Student: The target is a HicB-like antitoxin domain protein from Companilactobacillus, and the binder is a nanobody, numbered sequentially along its chain.

Target: MKAVYPIIMRNCKRNYYPYFIDIPDFDISLHAEDPYSGMQAARHRIVDEIDMLAENGKNIPRSNYIIPTSYQADIITLVDVDTNEFYNEKFEHENERHLSYN

Starting nanobody: EVQLVESGGGLVQPGGSLRLSCAASGYSISGLTMGWYRQAPGKGREFVAAITPGGRTYYADSVKGRFTISRDNSKNTVYLQMNSLRAEDTAVYYCAAWGYVGGYQQYWGQGTQVTVSS

A model of the two together, with the target as the first chain:
């Protein structure tokens, strides 16, 4: 399944994981260290939520291209997901790089 | 902080079976994607298998049909059932966890040795 959803990020000015990420179509919130890791975490969380909704026979939110204008945010962006390919791409990327980390 | 401890490795003959376990502590795995990697001498670490929080599974082509990943959230543990073992399966096997609590985080175990030899 391929889909697109808006995510909303703001800096909460706290010491740890200062970015708050809201994913309105799923009613999900996350925290992250920076916008890059926030987008990666959001894509992963959406894929897992879609898997759980499908497993439980629940409705999956359709793609949403509408950028919400009523949110107070530092960053509003769209993320794309592919639930069939997400883990294949992830594991291929991780295999290339995981031995080079500290 | 998540800590992962692998067990169940050992010496086994070709065609044999082993079951690896990965016990997690310090955090519940119920919301995490869990997986296994392996590293043979002189090679890079390669993906073996993964299981999502929703129970969807992924396998490397080299192990598909022979290995089965599973999870038991009540025991905070992930398993790898390895059947029809071959010499090329000889490696150190690492448990891994991917989370998004507090951002994207990846955790690794210390590894368990699997040796397939006559």
């Amino acid at each position: 399944m391929k889909a697109v959803y808006p995510i909303i990020m703001r800096n909460c000015k706290r010491n740890y994981y200062p970015y708050f990420i809201d994913i309105p179509d799923f009613d999900i919130s996350l925290h992250a260290e920076d916008p890059y890791s926030g987008m990666q975490a959001a894509r992963h969380r959406i894929v897992d939520e879609i898997d759980m909704l499908a497993e439980n026979g629940k409705n999956i939110p359709r793609s949403n291209y509408i950028i919400p204008t009523s949110y107070q945010a530092d960053i509003i962006t769209l993320v794309d997901v592919d639930t069939n390919e997400f883990y294949n791409e992830k594991f291929e990327h991780e295999n290339e790089r995981h031995l080079s980390y500290n | 902080e998540v800590q992962l401890v692998e067990s169940g490795g050992g010496l086994v003959q070709p065609g044999g079976s082993l079951r690896l376990s990965c016990a997690a502590s310090g955090y519940s795995i119920s919301g995490l994607t869990m997986g296994w990697y392996r590293q043979a001498p002189g090679k890079g670490r390669e993906f073996v298998a993964a299981i999502t929080p929703g129970g969807r599974t992924y396998y490397a082509d080299s192990v598909k049909g022979r290995f089965t990943i599973s999870r038991d959230n009540s025991k905070n543990t992930v398993y790898l059932q390895m059947n029809s073992l071959r010499a090329e399966d000889t490696a150190v096997y690492y448990c891994a966890a991917w989370g998004y609590v507090g951002g994207y985080q990846q955790y690794w175990g210390q590894g368990t040795q699997v040796t397939v030899s006559s």

Where is the site?

Tutor: Mainly on the target's helices, around His44, Arg45, Asp48, Asp51, Tyr87, Lys90 and Phe91, with strand residue His31 and loop residue Tyr17 alongside. All structures and binding effects here are a prediction model's estimates, not measurements.

Student: What does Y100W/G102K/Y104S do in CDR3?

Tutor: It is predicted to destabilize the complex. The binder's Tyr100 rests against target Leu30, His44 and Arg45 and hydrogen-bonds to Asp48, while its Tyr104 bonds to target Lys90. The variant has no reliable pose, and no single mutation can be blamed.

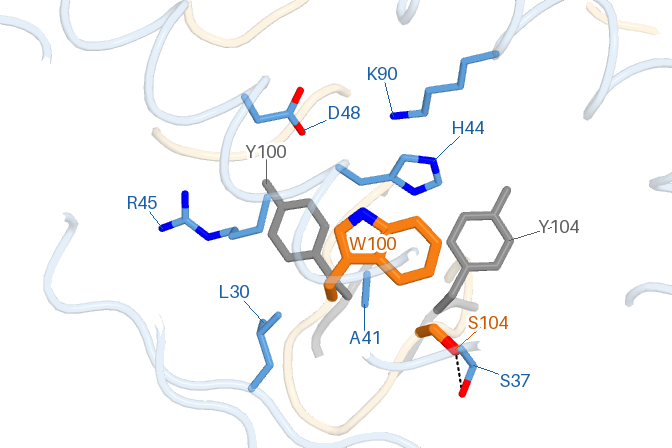
Y100W and Y104S near target His44, Asp48 and Lys90, with old side chains gray, new ones orange and target residues blue. Throughout, dashed lines are the polar contacts of just the one model drawn; only those that persist from model to model count as bonds in the text.

Student: And T52I, in CDR2?

Tutor: A predicted loss. The binder's Thr52 lies against target Tyr87. Isoleucine replaces its hydroxyl with more hydrocarbon, but the pose becomes uncertain and the contacts offer no explanation.

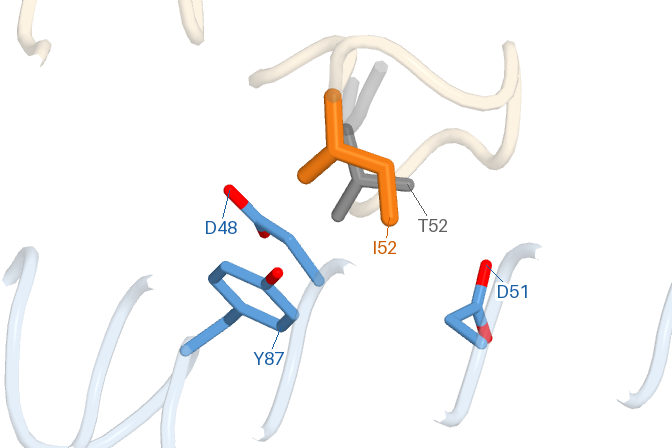
T52I beside target Asp48, Asp51 and Tyr87.

Student: What about T33N/G54Q?

Tutor: The modelled interaction gets weaker, without a dependable pose. In CDR1, Thr33 both touches and hydrogen-bonds to target Tyr87; in CDR2, Gly54 only grazes target Met52 and Glu55. Either longer side chain might fit poorly.

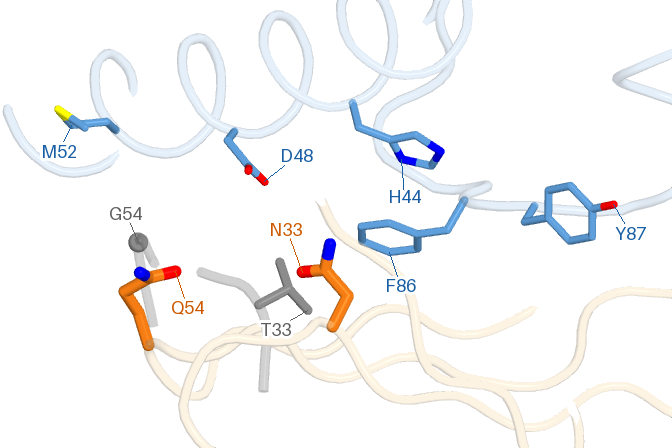
T33N/G54Q near target Met52 and Tyr87.

Student: How does W98R fare?

Tutor: It is predicted to be damaging. The binder's Trp98, in CDR3, lies against target His44, Lys90 and Phe91. Arginine finds no convincing pose, perhaps because it trades a broad ring for positive charge near a lysine.

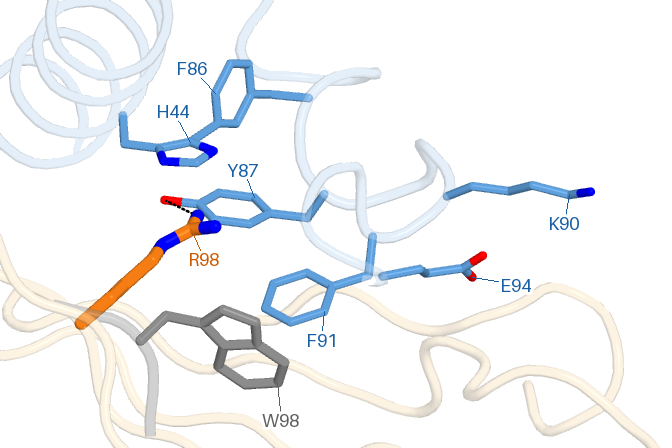
W98R among target His44, Lys90 and Phe91.

Student: And G54D/W98D/Y100E?

Tutor: Inferior by the score, with uncertain placement. Both aromatic CDR3 contacts are replaced, and the added acids may be unwelcome near target Asp48 and Glu55.

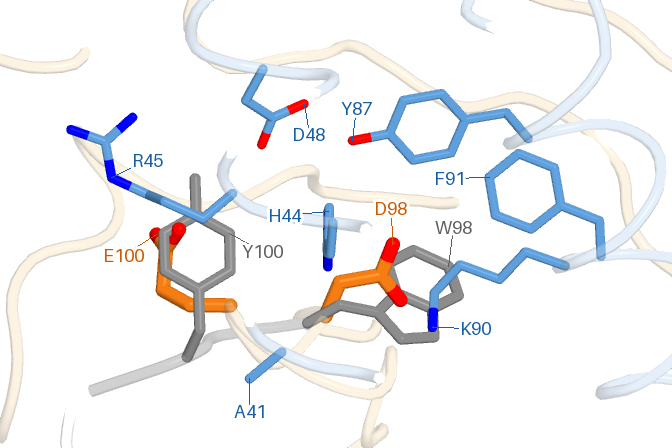
W98D and Y100E, overlaid on the earlier pose, near target His44, Asp48 and Phe91.

Student: What does T52K do?

Tutor: It is predicted to destabilize the complex. Lysine could in principle reach target Asp48 or Asp51, but no trustworthy pose replaces threonine's contact with target Tyr87.

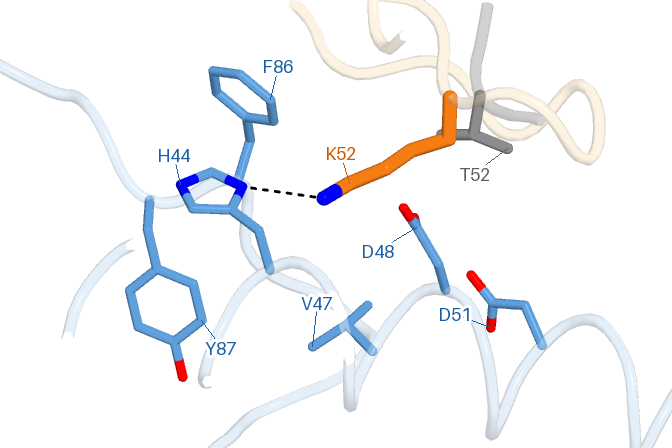
T52K near target Asp48, Asp51 and Tyr87.

Student: And T52H/G103A?

Tutor: A predicted loss, with the pose unresolved. Besides changing the contact with target Tyr87, it alters the binder's Gly103, whose backbone bonds to that of target His31. Alanine might restrict that geometry.

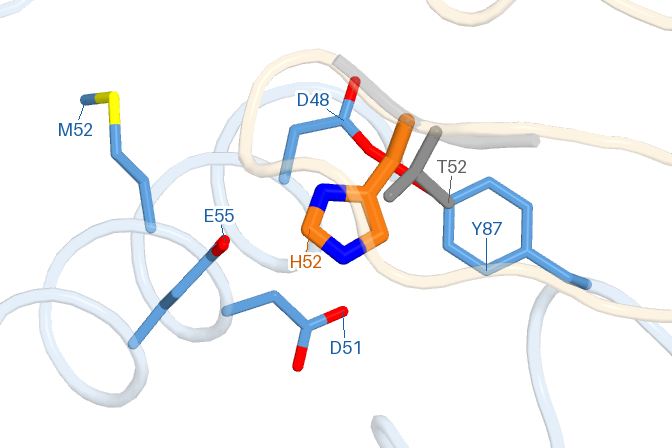
T52H near target Asp51 and Tyr87.

Student: What about W98L/Y100E?

Tutor: The modelled interaction gets weaker, and no firm pose emerges. Both rings against target His44 are gone, and leucine may cover too little of tryptophan's surface, though the mutations cannot be separated.

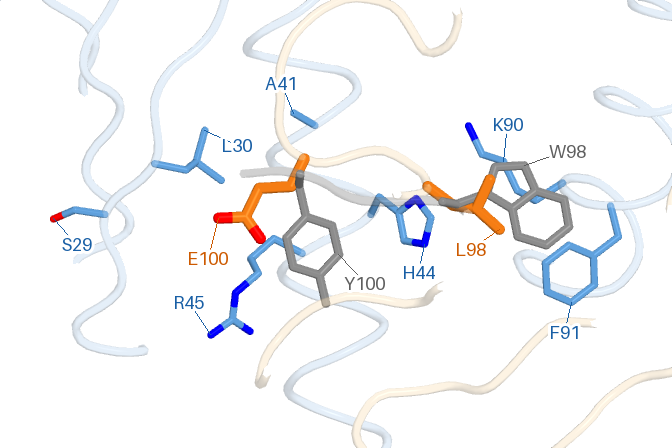
W98L/Y100E near target His44, Arg45 and Phe91.

Student: And Y100L alone?

Tutor: A large predicted gain, making it the current lead. Leucine gives up tyrosine's packing and its bond to target Asp48, merely brushing target Leu30 and His31. The binder shifts: its Leu32 meets target Arg45, and its Thr33 leaves target Tyr87 for His44 and a backbone bond to Asp48. Its Arg56 loses a salt bridge to target Asp51. The smaller side chain presumably permits better seating overall.

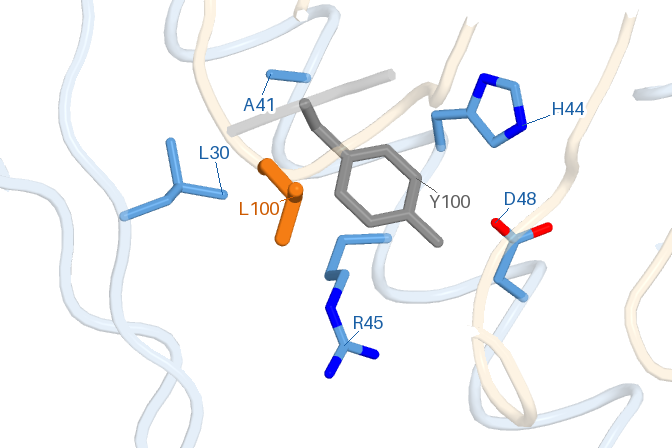
Y100L near target Leu30, His44, Arg45 and Asp48.

Student: What does Q105T do to that lead?

Tutor: It is predicted to be very damaging. In CDR3, Gln105 has a backbone hydrogen bond with target Tyr17, while threonine makes no lasting contact. The binder's Arg56 bridge returns, but its Gly102 and Phe47 lose bonds to target Glu33 and Asn95. Branching near the backbone may disturb the loop.

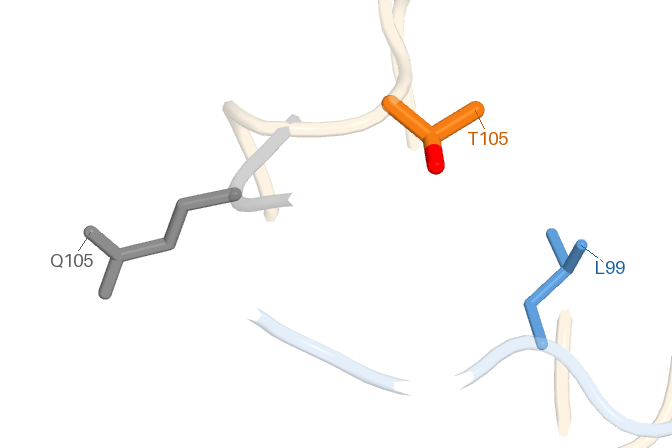
Q105T near target Leu99, with the old binder overlaid on the new pose.

Student: And S30Y, in CDR1?

Tutor: Inferior by the score. Serine hardly reaches target Met52, whereas tyrosine rests on it and bonds to target Asn56. However, the binder's Thr33 comes off target His44, which may outweigh those additions.

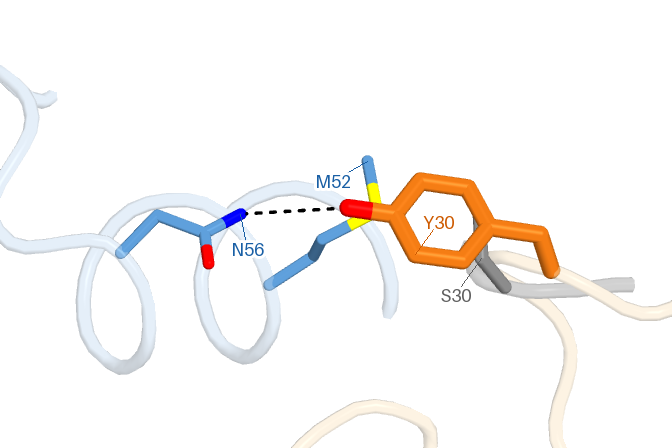
S30Y beside target Met52 and Asn56.

Student: What about Y27H/S30F/V101L?

Tutor: A predicted loss. The binder's Phe30 gains packing on target Met52, and its Leu101 keeps valine's contact with target Tyr17. But His27 in CDR1 lacks tyrosine's bond to target Arg45, and the binder's Gly102 releases target Glu33. Those lost bonds may be the cost.

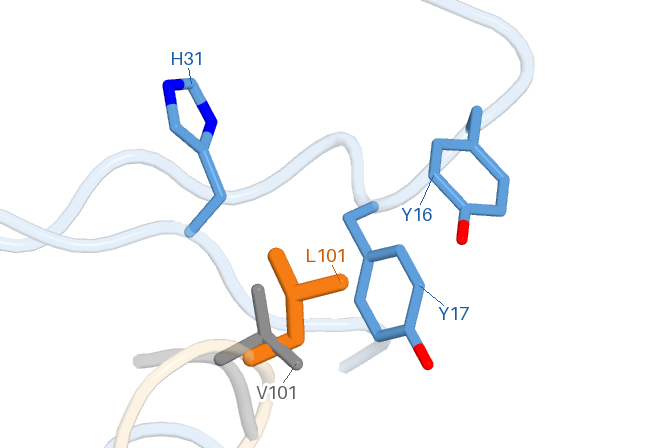
V101L beside target Tyr16, Tyr17 and His31.

Student: How does Y58R fare?

Tutor: It is predicted to destabilize the complex greatly, leaving no credible pose. In CDR2, Tyr58 sits against target Tyr87, Asn88 and Phe91, a largely aromatic patch that probably prefers a ring to a flexible, charged chain.

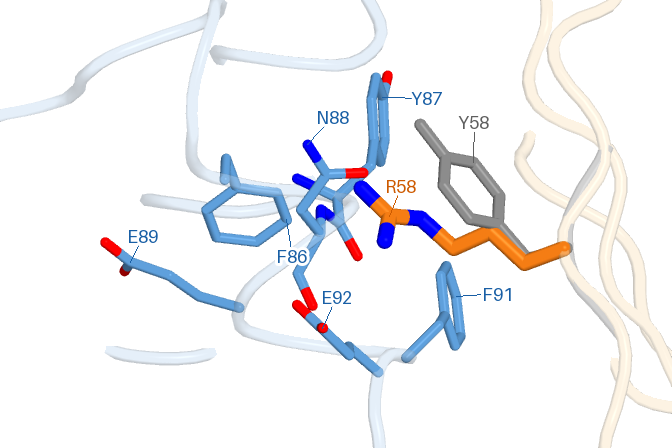
Y58R, overlaid on the earlier pose, near target Tyr87, Asn88 and Phe91.

Student: And T52I/Y104E?

Tutor: It is predicted to be advantageous and becomes the current lead. The binder's Ile52 replaces threonine's hydrogen bond to target Asp51 with packing and keeps target Tyr87. Position 104 only skims the target, at Glu33 before and Tyr17 after. T52I alone was a predicted loss in the starting design, so the shifted pose or the accompanying glutamate may make the difference.

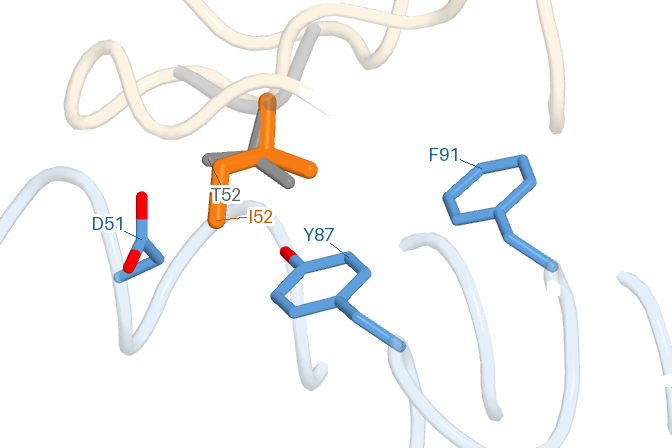
T52I beside target Asp51, Tyr87 and Phe91.

Student: What does Y58F/G99I/Q106I do?

Tutor: The modelled interaction gets stronger, so this is now the current lead. The binder's Phe58 keeps target Tyr87 and Phe91 but leaves Asn88. In CDR3, Ile99 loses glycine's backbone bond to target Arg45, while Ile106 reaches target Glu94, which glutamine did not. The pose shifts, giving up CDR1 contacts with target Arg45 and Asp48, as the binder's framework Tyr37 and Arg45 bond to the backbone of target Phe91 and Glu94, respectively. That framework engagement may explain the gain, but no single mutation can claim it.

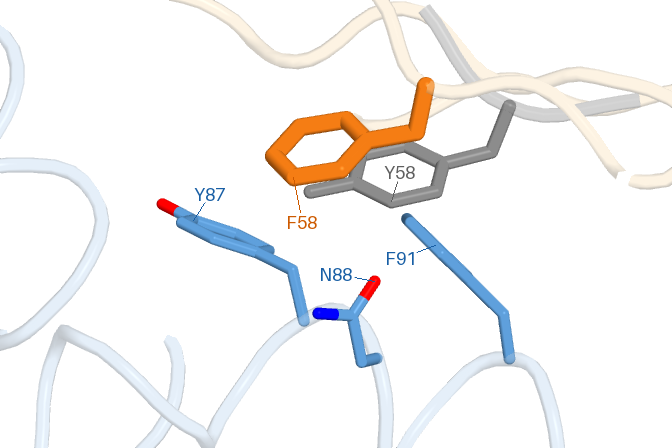
Y58F against target Tyr87, Asn88 and Phe91.

Student: And I52V/L100G?

Tutor: A large predicted loss. The binder's Val52 keeps target Tyr87 but not Asp51. Its Leu100, by now nestled against target Ala41, His44 and Arg45, becomes a glycine with no stable contact, and its Thr33 and Trp98 also lose target His44. Despite new backbone bonds from CDR3, the interface seems underfilled.

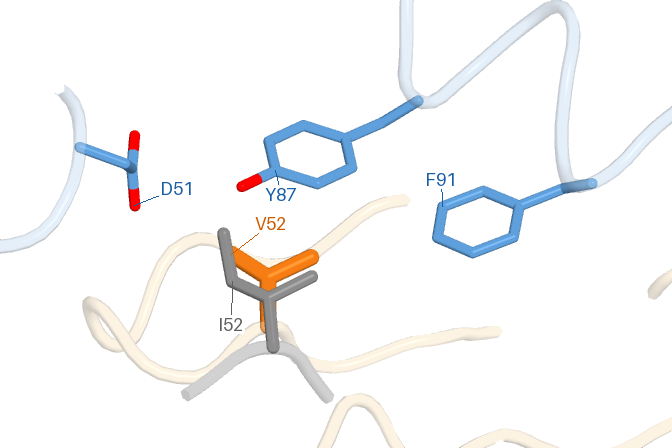
I52V near target Asp51, Tyr87 and Phe91.

Student: What about I52Y/G54L/F58P?

Tutor: Far inferior by the score, with no reliable placement. Tyrosine and leucine may crowd CDR2 near target Asp51, while proline removes the ring against target Tyr87 and Phe91 and constrains the backbone.

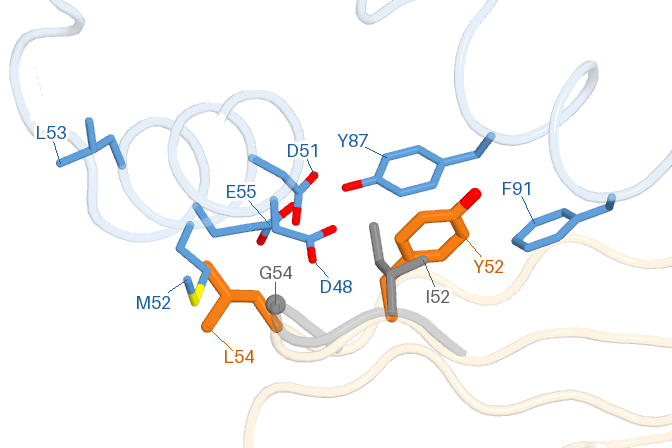
I52Y and G54L, overlaid on the earlier pose, near target Asp51, Met52 and Tyr87.

Student: And F58K/G102L?

Tutor: The modelled interaction gets much weaker. The binder's Lys58 keeps target Tyr87, forms a salt bridge with Asp51 and bonds to Thr83's backbone, but leaves Phe91. Its Leu102 touches target Tyr17, losing glycine's backbone bonds to His31 and Glu33. The pose shifts, and the new contacts apparently cannot repay those losses.

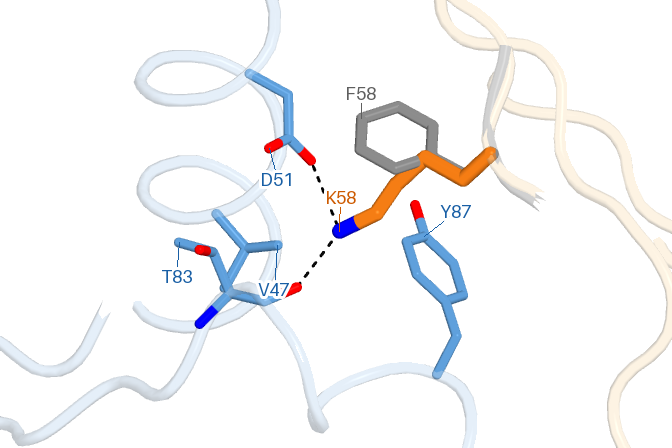
F58K near target Asp51, Thr83 and Tyr87, with the old binder overlaid on the new pose.

Student: Which design is best overall?

Tutor: The one carrying T52I/Y58F/G99I/Y100L/Y104E/Q106I, a large predicted gain over the start, with a confidently modelled interface.

Final nanobody: EVQLVESGGGLVQPGGSLRLSCAASGYSISGLTMGWYRQAPGKGREFVAAIIPGGRTFYADSVKGRFTISRDNSKNTVYLQMNSLRAEDTAVYYCAAWILVGGEQIYWGQGTQVTVSS

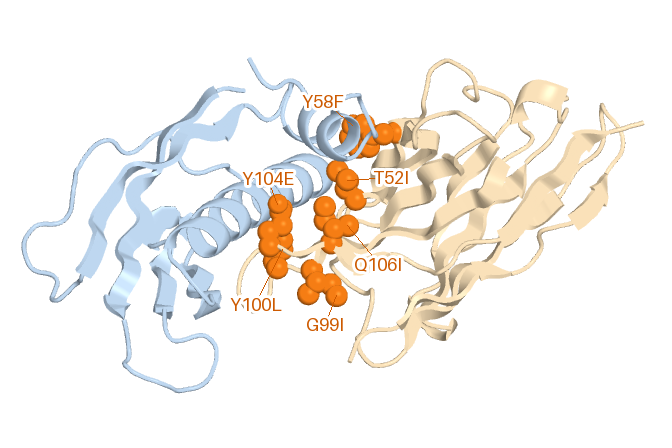
The final complex, with the target pale blue, the binder pale orange and the changed side chains as orange spheres.

Student: So what does this target want?

Tutor: The predictions favor covering target Tyr87 and Phe91 with an aromatic ring at binder position 58, supported by Phe47 and, in this pose, Ile52. They favor keeping the binder's Trp98 against target His44, Lys90 and Phe91, and a medium-sized leucine at 100 against target Ala41, His44 and Arg45.

Around that core, the binder's Gly102 and Gly103 pair with the target backbone at His31, and its Thr33 bonds to target His44. In the final pose, binder Glu104 and Arg56 form salt bridges with target Lys90 and Asp51, respectively, while binder Tyr37, Arg45 and Ile106 engage target Glu94.

The predictions argue against charges at binder positions 58 and 98, threonine at 105 and large rings at 30. With less certainty, since other mutations came along, they also disfavor replacing Gly102 or Gly103, or shrinking Leu100 to glycine.